Mutating a minibinder against ribosome-binding factor A

The target was ribosome-binding factor A from Bacteroidota.

Target sequence: MDSLRTTKISRLLQKELGELFRLETQKMRGMMISVTEVRVSPDLSIARVYLSIFPEDNSKAVIKAIQERAATVRFDLGKQVGSQLRKIPELIFHLDTSISYAERIDELLRQNPTSPVSEDEEQ

Starting binder: SEDEEIEEEFEELKEAAESGEMSPLSAMLLFVIFLSEINSENAEEAYDRFNEFLDEQEEEEAEENQ

Structure prediction before any mutation:
């Protein structure tokens, strides 16, 4: 029961936080913040939010700033999910550096289909 | 100088946040990106001052909604 509830909450928070960061960075050329995973504690007091931040050069400064503004993020999150959750967990942010850079570059190349060399001409 | 550039950027982003042209979170992120590029010893203090400004703005908004 509790693990199913925490799983549903984790998915809800991942969706809503992802949208929040997408909107906040929409006007920041070349910057992307993605929520790759959310882990909620069993008592729902803490949510650990894993972020992929591009470009990586600024990622440490950006995540520090996000953590320092965690109450702002939590407040905005509460406006989106307050009808679904009685208590909004405290947010702790972590960097996820696994494969997001390589995947991001591959996605950018796919968005430019006018380059015939990037297509599989020999196959 | 780097200190003058920091203060100029601080005021520009503060005004954008105060006028509502930019959300507080977006203003903070842009300032952080700027500070990371300028690589000044005073960047951390400037960052802290900007955070305090944003805290004051959010407190005022929350009180108006009571």
């Amino acid at each position: 029961m509790d693990s199913l509830r925490t799983t549903k909450i984790s998915r809800l928070l991942q969706k809503e936080l992802g949208e929040l960061f997408r909107l906040e960075t929409q006007k920041m050329r070349g910057m992307m913040i993605s929520v790759t995973e959310v882990r909620v504690s069993p008592d729902l007091s803490i949510a650990r939010v894993y972020l992929s931040i591009f470009p990586e050069d600024n990622s440490k400064a950006v995540i520090k700033a996000i953590q320092e503004r965690a109450a702002t993020v939590r407040f905005d999150l509460g406006k989106q999910v307050g009808s679904q959750l009685r208590k909004i967990p405290e947010l702790i942010f972590h960097l996820d550096t696994s494969i997001s850079y390589a995947e991001r570059i591959d996605e950018l190349l796919r968005q430019n289909p006018t380059s015939p060399v990037s297509e599989d001409e020999e196959q | 100088s780097e200190d003058e550039e920091i203060e100029e950027e601080f005021e520009e982003l503060k005004e954008a946040a105060e006028s509502g042209e930019m959300s507080p979170l977006s203003a903070m992120l842009l300032f952080v990106i700027f500070l990371s590029e300028i690589n000044s010893e005073n960047a951390e203090e400037a960052y802290d001052r900007f955070n305090e400004f944003l805290d004051e703005q959010e407190e005022e908004e929350a009180e108006e909604n009571q």

All structures and binding effects described here were predicted by computation, and none was measured experimentally.

Round 1. L25N, in the binder's second helix, was predicted to impair binding severely. The leucine had rested against target E24, and with asparagine there the binder could not be placed reliably. A small polar amide probably could not replace that nonpolar packing.

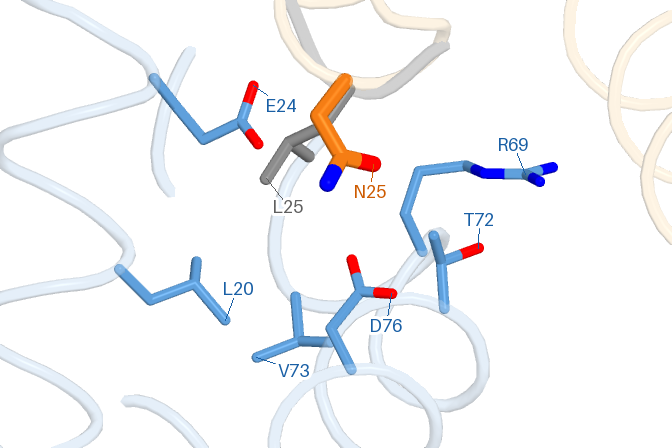
L25N overlaid on the earlier pose, with the old side chain gray, the new one orange and target residues, including E24, R69 and V73, blue. These views use one predicted model apiece and draw its polar contacts as dashes; the text goes by what most predictions agree on, which may be fewer bonds.

Round 2. With L25M+L29R, both in helix 2, predicted affinity fell sharply. Binder L25 had touched target E24, and L29 had sat against target M28 and I66. No dependable complex emerged. Putting a charge among those nonpolar residues was a plausible cause, though the two mutations were not separated.

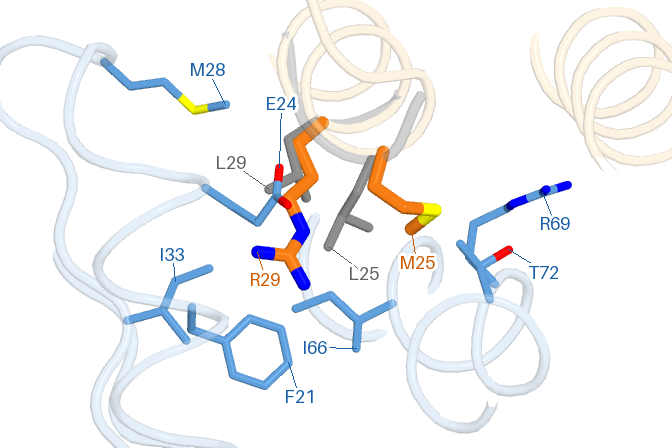
L25M+L29R overlaid on the earlier pose, near target E24, M28 and I66.

Round 3. S26L+E58I, in helices 2 and 3 respectively, ranked worse than the starting design. Binder position 26 exchanged hydrogen bonds to target E24 for packing against E24, K27 and M28. Isoleucine at 58 still touched target T72, but lost the hydrogen bond to it and the salt bridge to target R69. The added packing apparently did not repay the polar losses.

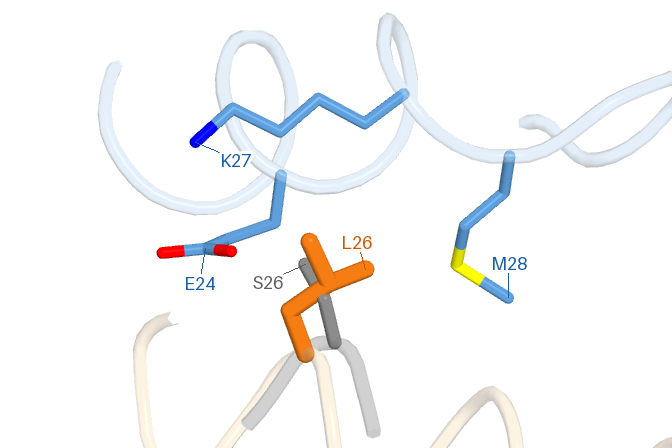
S26L beside target E24, K27 and M28.

Round 4. The calculation strongly disfavored L29W. Leucine had fitted against target M28 and I66, whereas tryptophan left the binding mode uncertain. Both are hydrophobic, so size or shape was the likely problem.

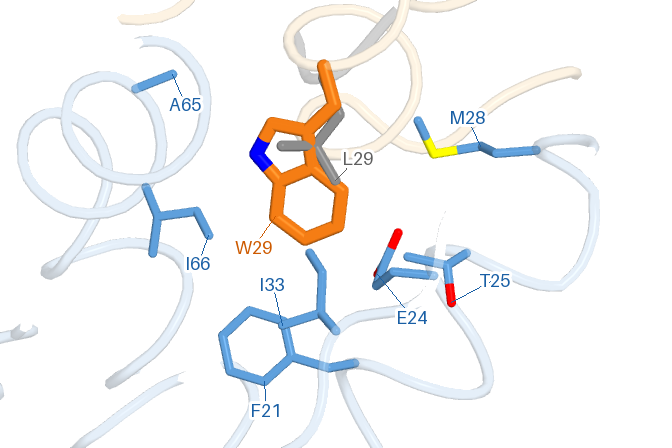
L29W among target F21, M28 and I66.

Round 5. Computed binding dropped steeply with L29Y+N51L. One mutation put a ring where leucine had met target M28 and I66, and the other removed a helix 3 amide that hydrogen-bonded to target R69. Either could have hurt, and there was no trustworthy model to distinguish them.

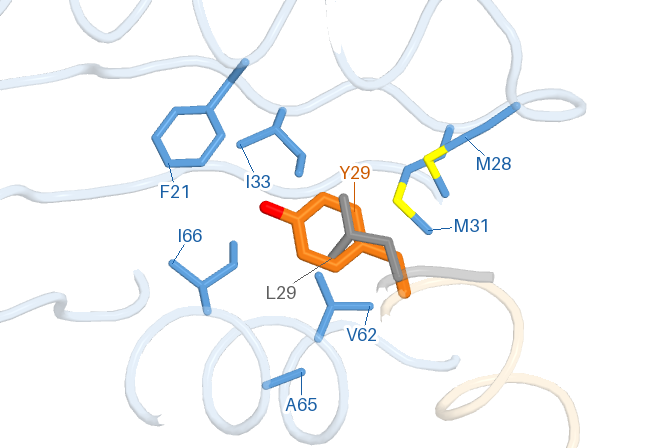
L29Y with target M28, M31 and I66.

Round 6. L54W, in helix 3, decreased predicted affinity. Leucine had lain against target R69, which the tryptophan only grazed. The rigid ring probably followed the arginine's long side chain less closely.

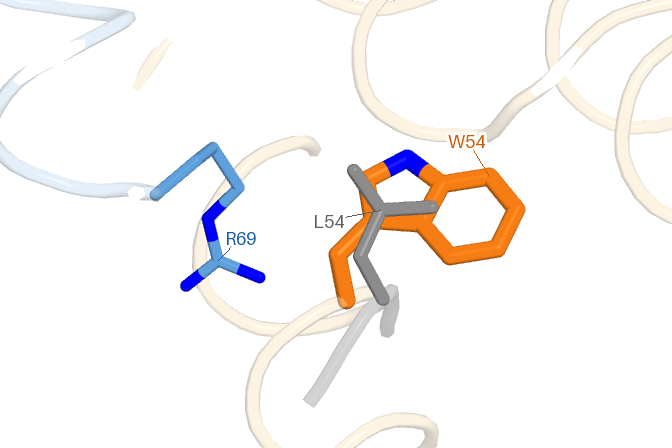
L54W next to target R69.

Round 7. L25Y ranked far worse than the starting design. With the leucine beside target E24 replaced, no convincing bound arrangement was found. Taken with round 1, this suggested that the site suited a medium aliphatic side chain better than an amide or a large ring.

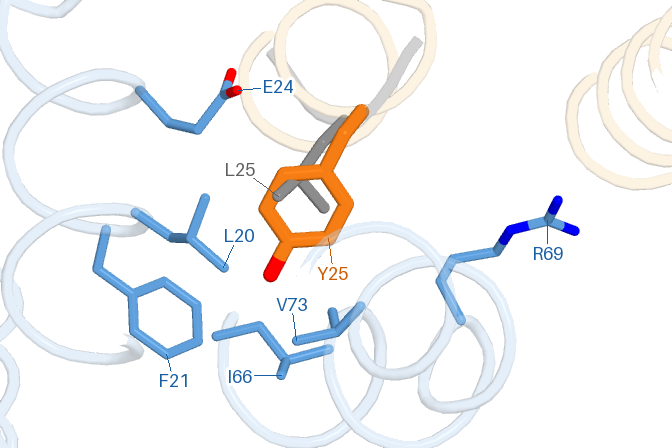
L25Y near target F21, E24 and R69.

Round 8. I33Q, in helix 2, was predicted to improve binding, giving a new best design so far. Isoleucine had touched only target M31. Glutamine kept that contact, reached target M28 and hydrogen-bonded to the backbone of target R29. It seemed to suit this loop by offering methylenes to the methionines and an amide to the main chain.

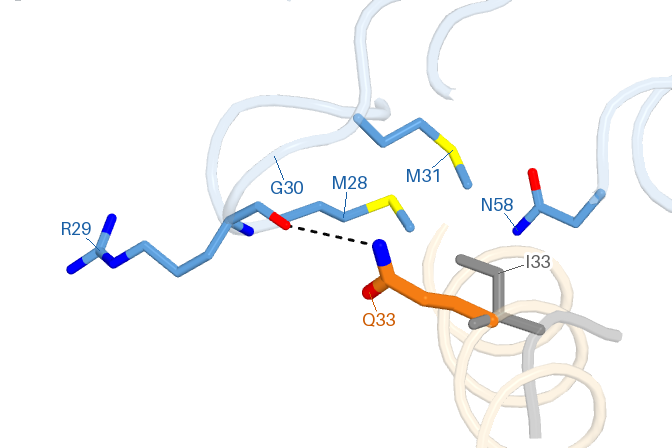
I33Q with target M28, R29 and M31.

Round 9. N51K+L54E, made in helix 3 of the I33Q design, was heavily disfavored by the calculation. Both original residues had engaged target R69, one by hydrogen bonding and the other by packing. The variant had no reliable pose, but lysine may have repelled the arginine, and glutamate offered it less nonpolar surface.

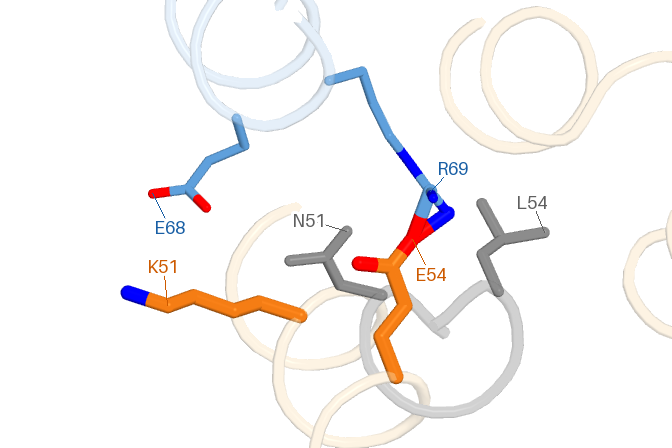
N51K+L54E beside target E68 and R69.

Round 10. Predicted affinity decreased greatly with L25S+L54S. In the best design so far, binder L25 touched target E24 and R69, and binder L54 also leaned on R69. Serines were probably too short and polar to maintain this packing, and the complex could not be modelled with confidence.

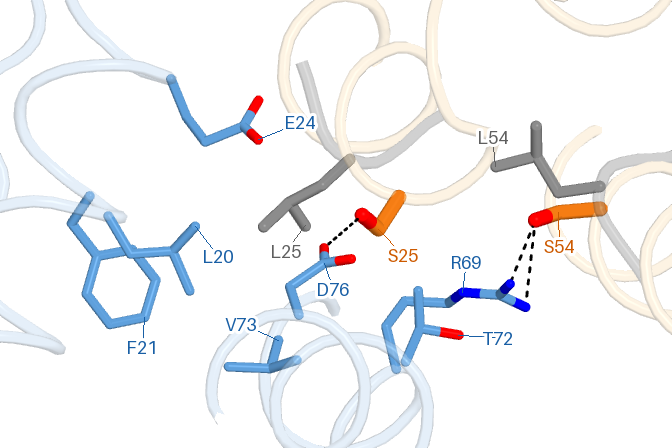
L25S+L54S around target E24, R69 and V73.

Round 11. S26L alone left computed binding about level and was not kept. Hydrogen bonds to target E24 again gave way to packing on E24, K27 and M28, while binder L25, Q33 and S36 lost contacts with target E24, M31 and N58, respectively. This apparently even trade pointed to E58I as the liability in round 3, although the background differed.

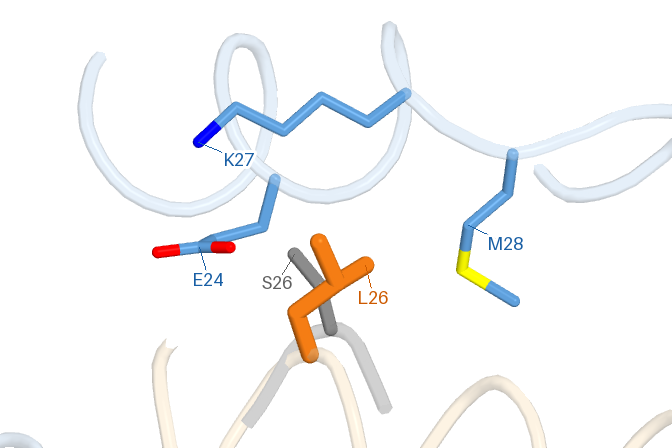
S26L facing target E24, K27 and M28.

Round 12. D55I, in helix 3, ranked about the same as the best design so far, so aspartate stayed. Its salt bridge to target R69 disappeared, and isoleucine hardly reached the arginine. Either that bridge mattered little, or new contacts from binder Y47 to target K64 and A65 compensated.

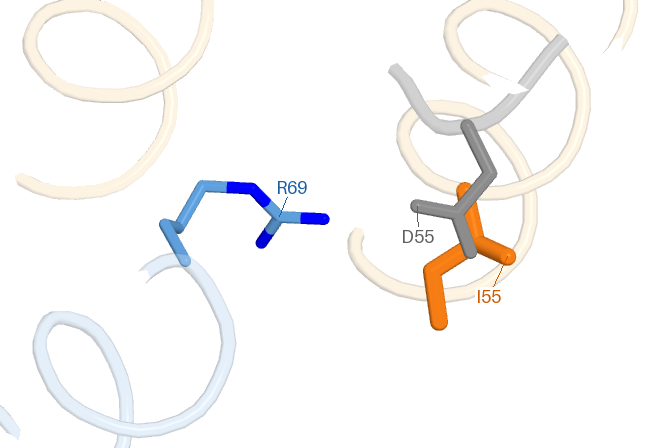
D55I beside target R69.

Round 13. The calculation favored S26L+L30K, and both helix 2 mutations were carried forward. Binder L26 packed as in round 11. Lysine at 30 preserved the contact with target M28 and added a hydrogen bond to the backbone of target K27, fitting its hydrocarbon stem and polar tip. Since S26L alone had been neutral, L30K appeared to supply the gain, at least alongside L26.

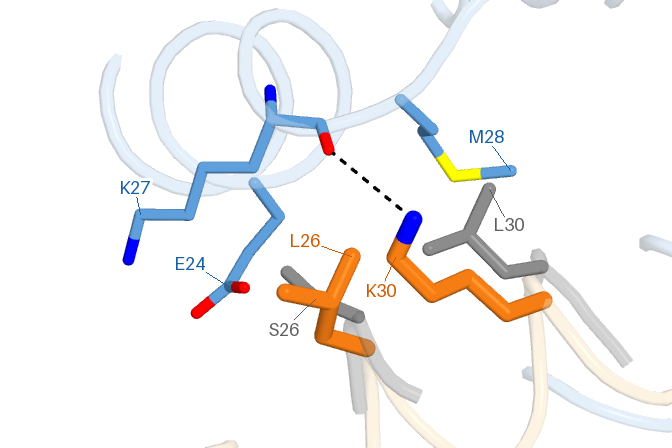
S26L+L30K with target E24, K27 and M28.

Round 14. N51D+D55K was predicted to impair binding greatly. Aspartate at 51 turned a hydrogen bond with target R69 into a salt bridge, but brought negative charge close to target E68. Lysine at 55 lost the existing bridge to R69 and scarcely contacted it. Because losing that bridge had been tolerated in round 12, charge repulsion seemed the likelier explanation.

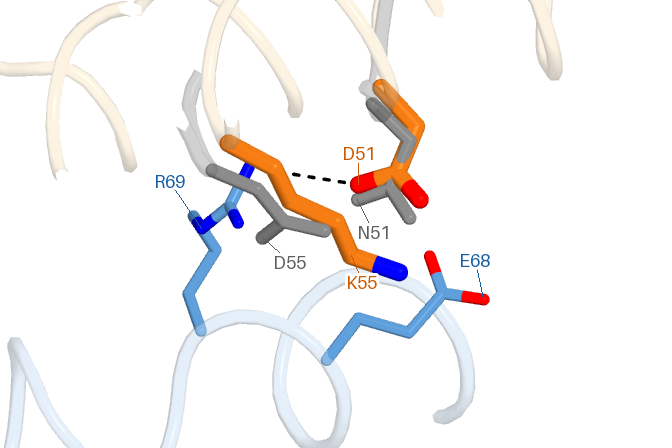
N51D+D55K near target E68 and R69.

Round 15. L29R sent computed binding far down. The leucine had been nestled against target M28 and M31, and arginine yielded no credible pose. Burying a charge against methionines was probably costly, as suspected in round 2.

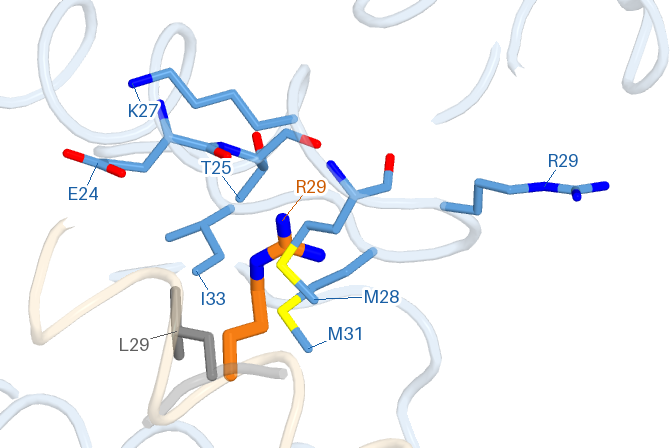
L29R overlaid on the earlier pose, near target E24, M28 and M31.

Round 16. Q33W+L54E ranked much worse than the best design so far. It removed both the glutamine that bonded to the backbone of target R29 and the leucine lying against target R69. The binder's placement became uncertain, so neither mutation could be singled out.

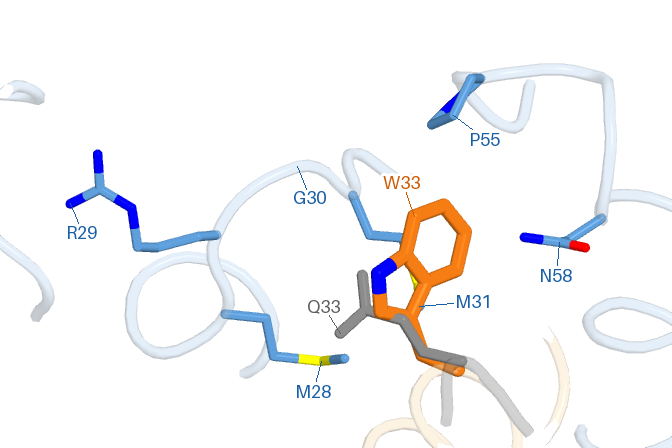
Q33W with target M28, R29 and M31.

Round 17. Predicted affinity increased with Y47R, in helix 3, and the mutation was kept. Tyrosine had touched target K64 and E68 and hydrogen-bonded to the latter. Arginine still packed against K64 and formed a salt bridge with E68, which presumably outweighed having the lysine's positive charge nearby.

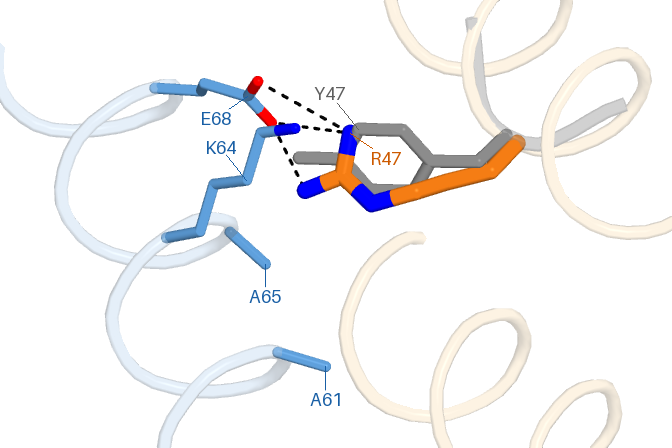
Y47R beside target K64 and E68.

Round 18. Computed binding went up with E61Y+A62M, and both were retained. Neither position, near the end of helix 3, had made a lasting target contact. Tyrosine now lay against target T72, F75 and D76 and hydrogen-bonded to D76, while methionine met target A71 and F75. The pair probably helped by extending the interface over the phenylalanine, though their separate contributions were unknown.

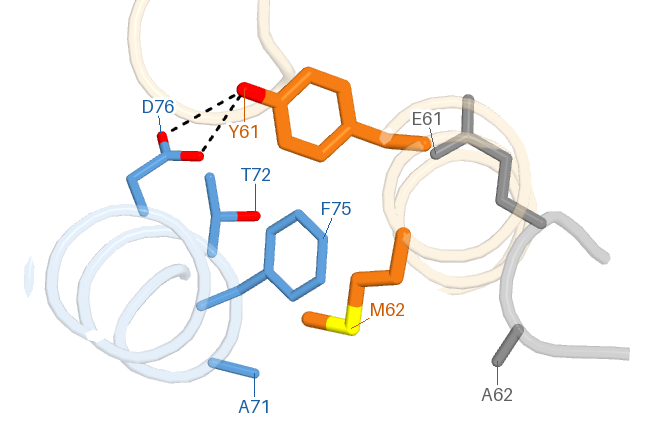
E61Y+A62M near target A71, T72, F75 and D76, with the old binder overlaid on the new pose.

Round 19. L29M+N51W was strongly disfavored by the calculation. Methionine kept contact with target M28 but touched target E24 in place of M31. Tryptophan packed against target A65 and E68 and hydrogen-bonded to E68, giving up the bond to R69. Binder L25 also lost target F21 and I66, suggesting that the pair disturbed the central packing.

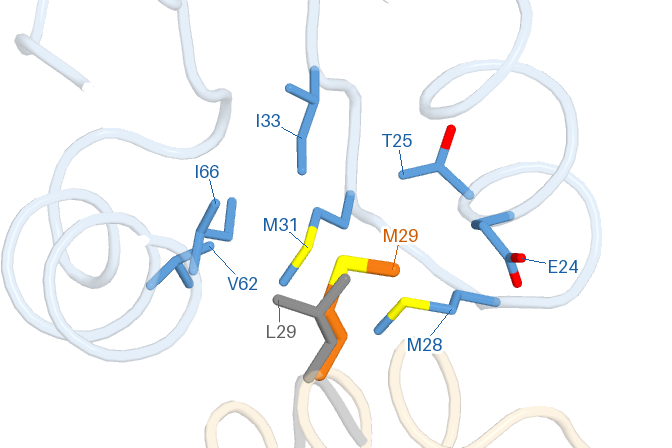
L29M among target E24, M28 and M31.

The best design overall came from round 18. It carried S26L+L30K+Q33 in helix 2, the glutamine coming from I33Q, and Y47R+E61Y+A62M in helix 3. It ranked far better than the start, and its interface was predicted with confidence.

Final sequence: SEDEEIEEEFEELKEAAESGEMSPLLAMLKFVQFLSEINSENAEEARDRFNEFLDEQEEEYMEENQ

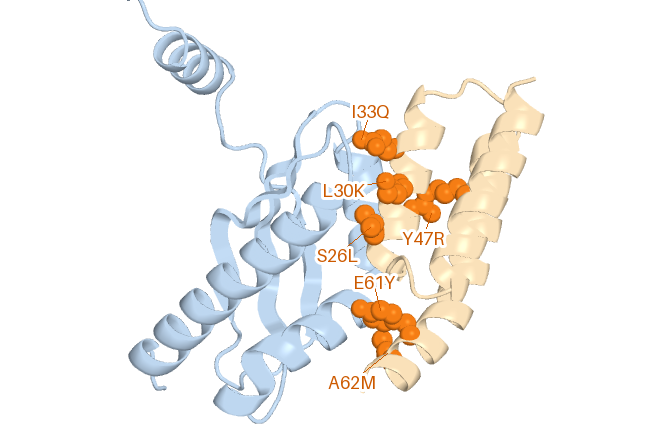
The final complex, with the target pale blue, the binder pale orange and side chains that differ from the start as orange spheres.

For this target, the predictions favored leucines at binder position 25, against target F21, I66, R69 and V73; at 29, against target M28 and M31; and at 54, against target R69. Every variant that replaced one ranked worse, although several carried a second mutation. At binder positions 30 and 33, they favored long side chains with polar tips, lysine and glutamine, that could pack against target M28 while bonding to nearby backbone. Position 26 accepted serine or leucine.

Along helix 3, the calculation preferred arginine at 47 opposite target E68, and tyrosine and methionine together at 61 and 62 over target F75. Paired mutations suggested keeping binder N51 and E58 for their polar contacts with target R69, while position 55 tolerated isoleucine. The changes predicted to be worth avoiding were large rings at the three leucine positions, small polar residues at 25, a positive charge at 29 and, less certainly, like charges from positions 51 and 55 beside target E68 and R69.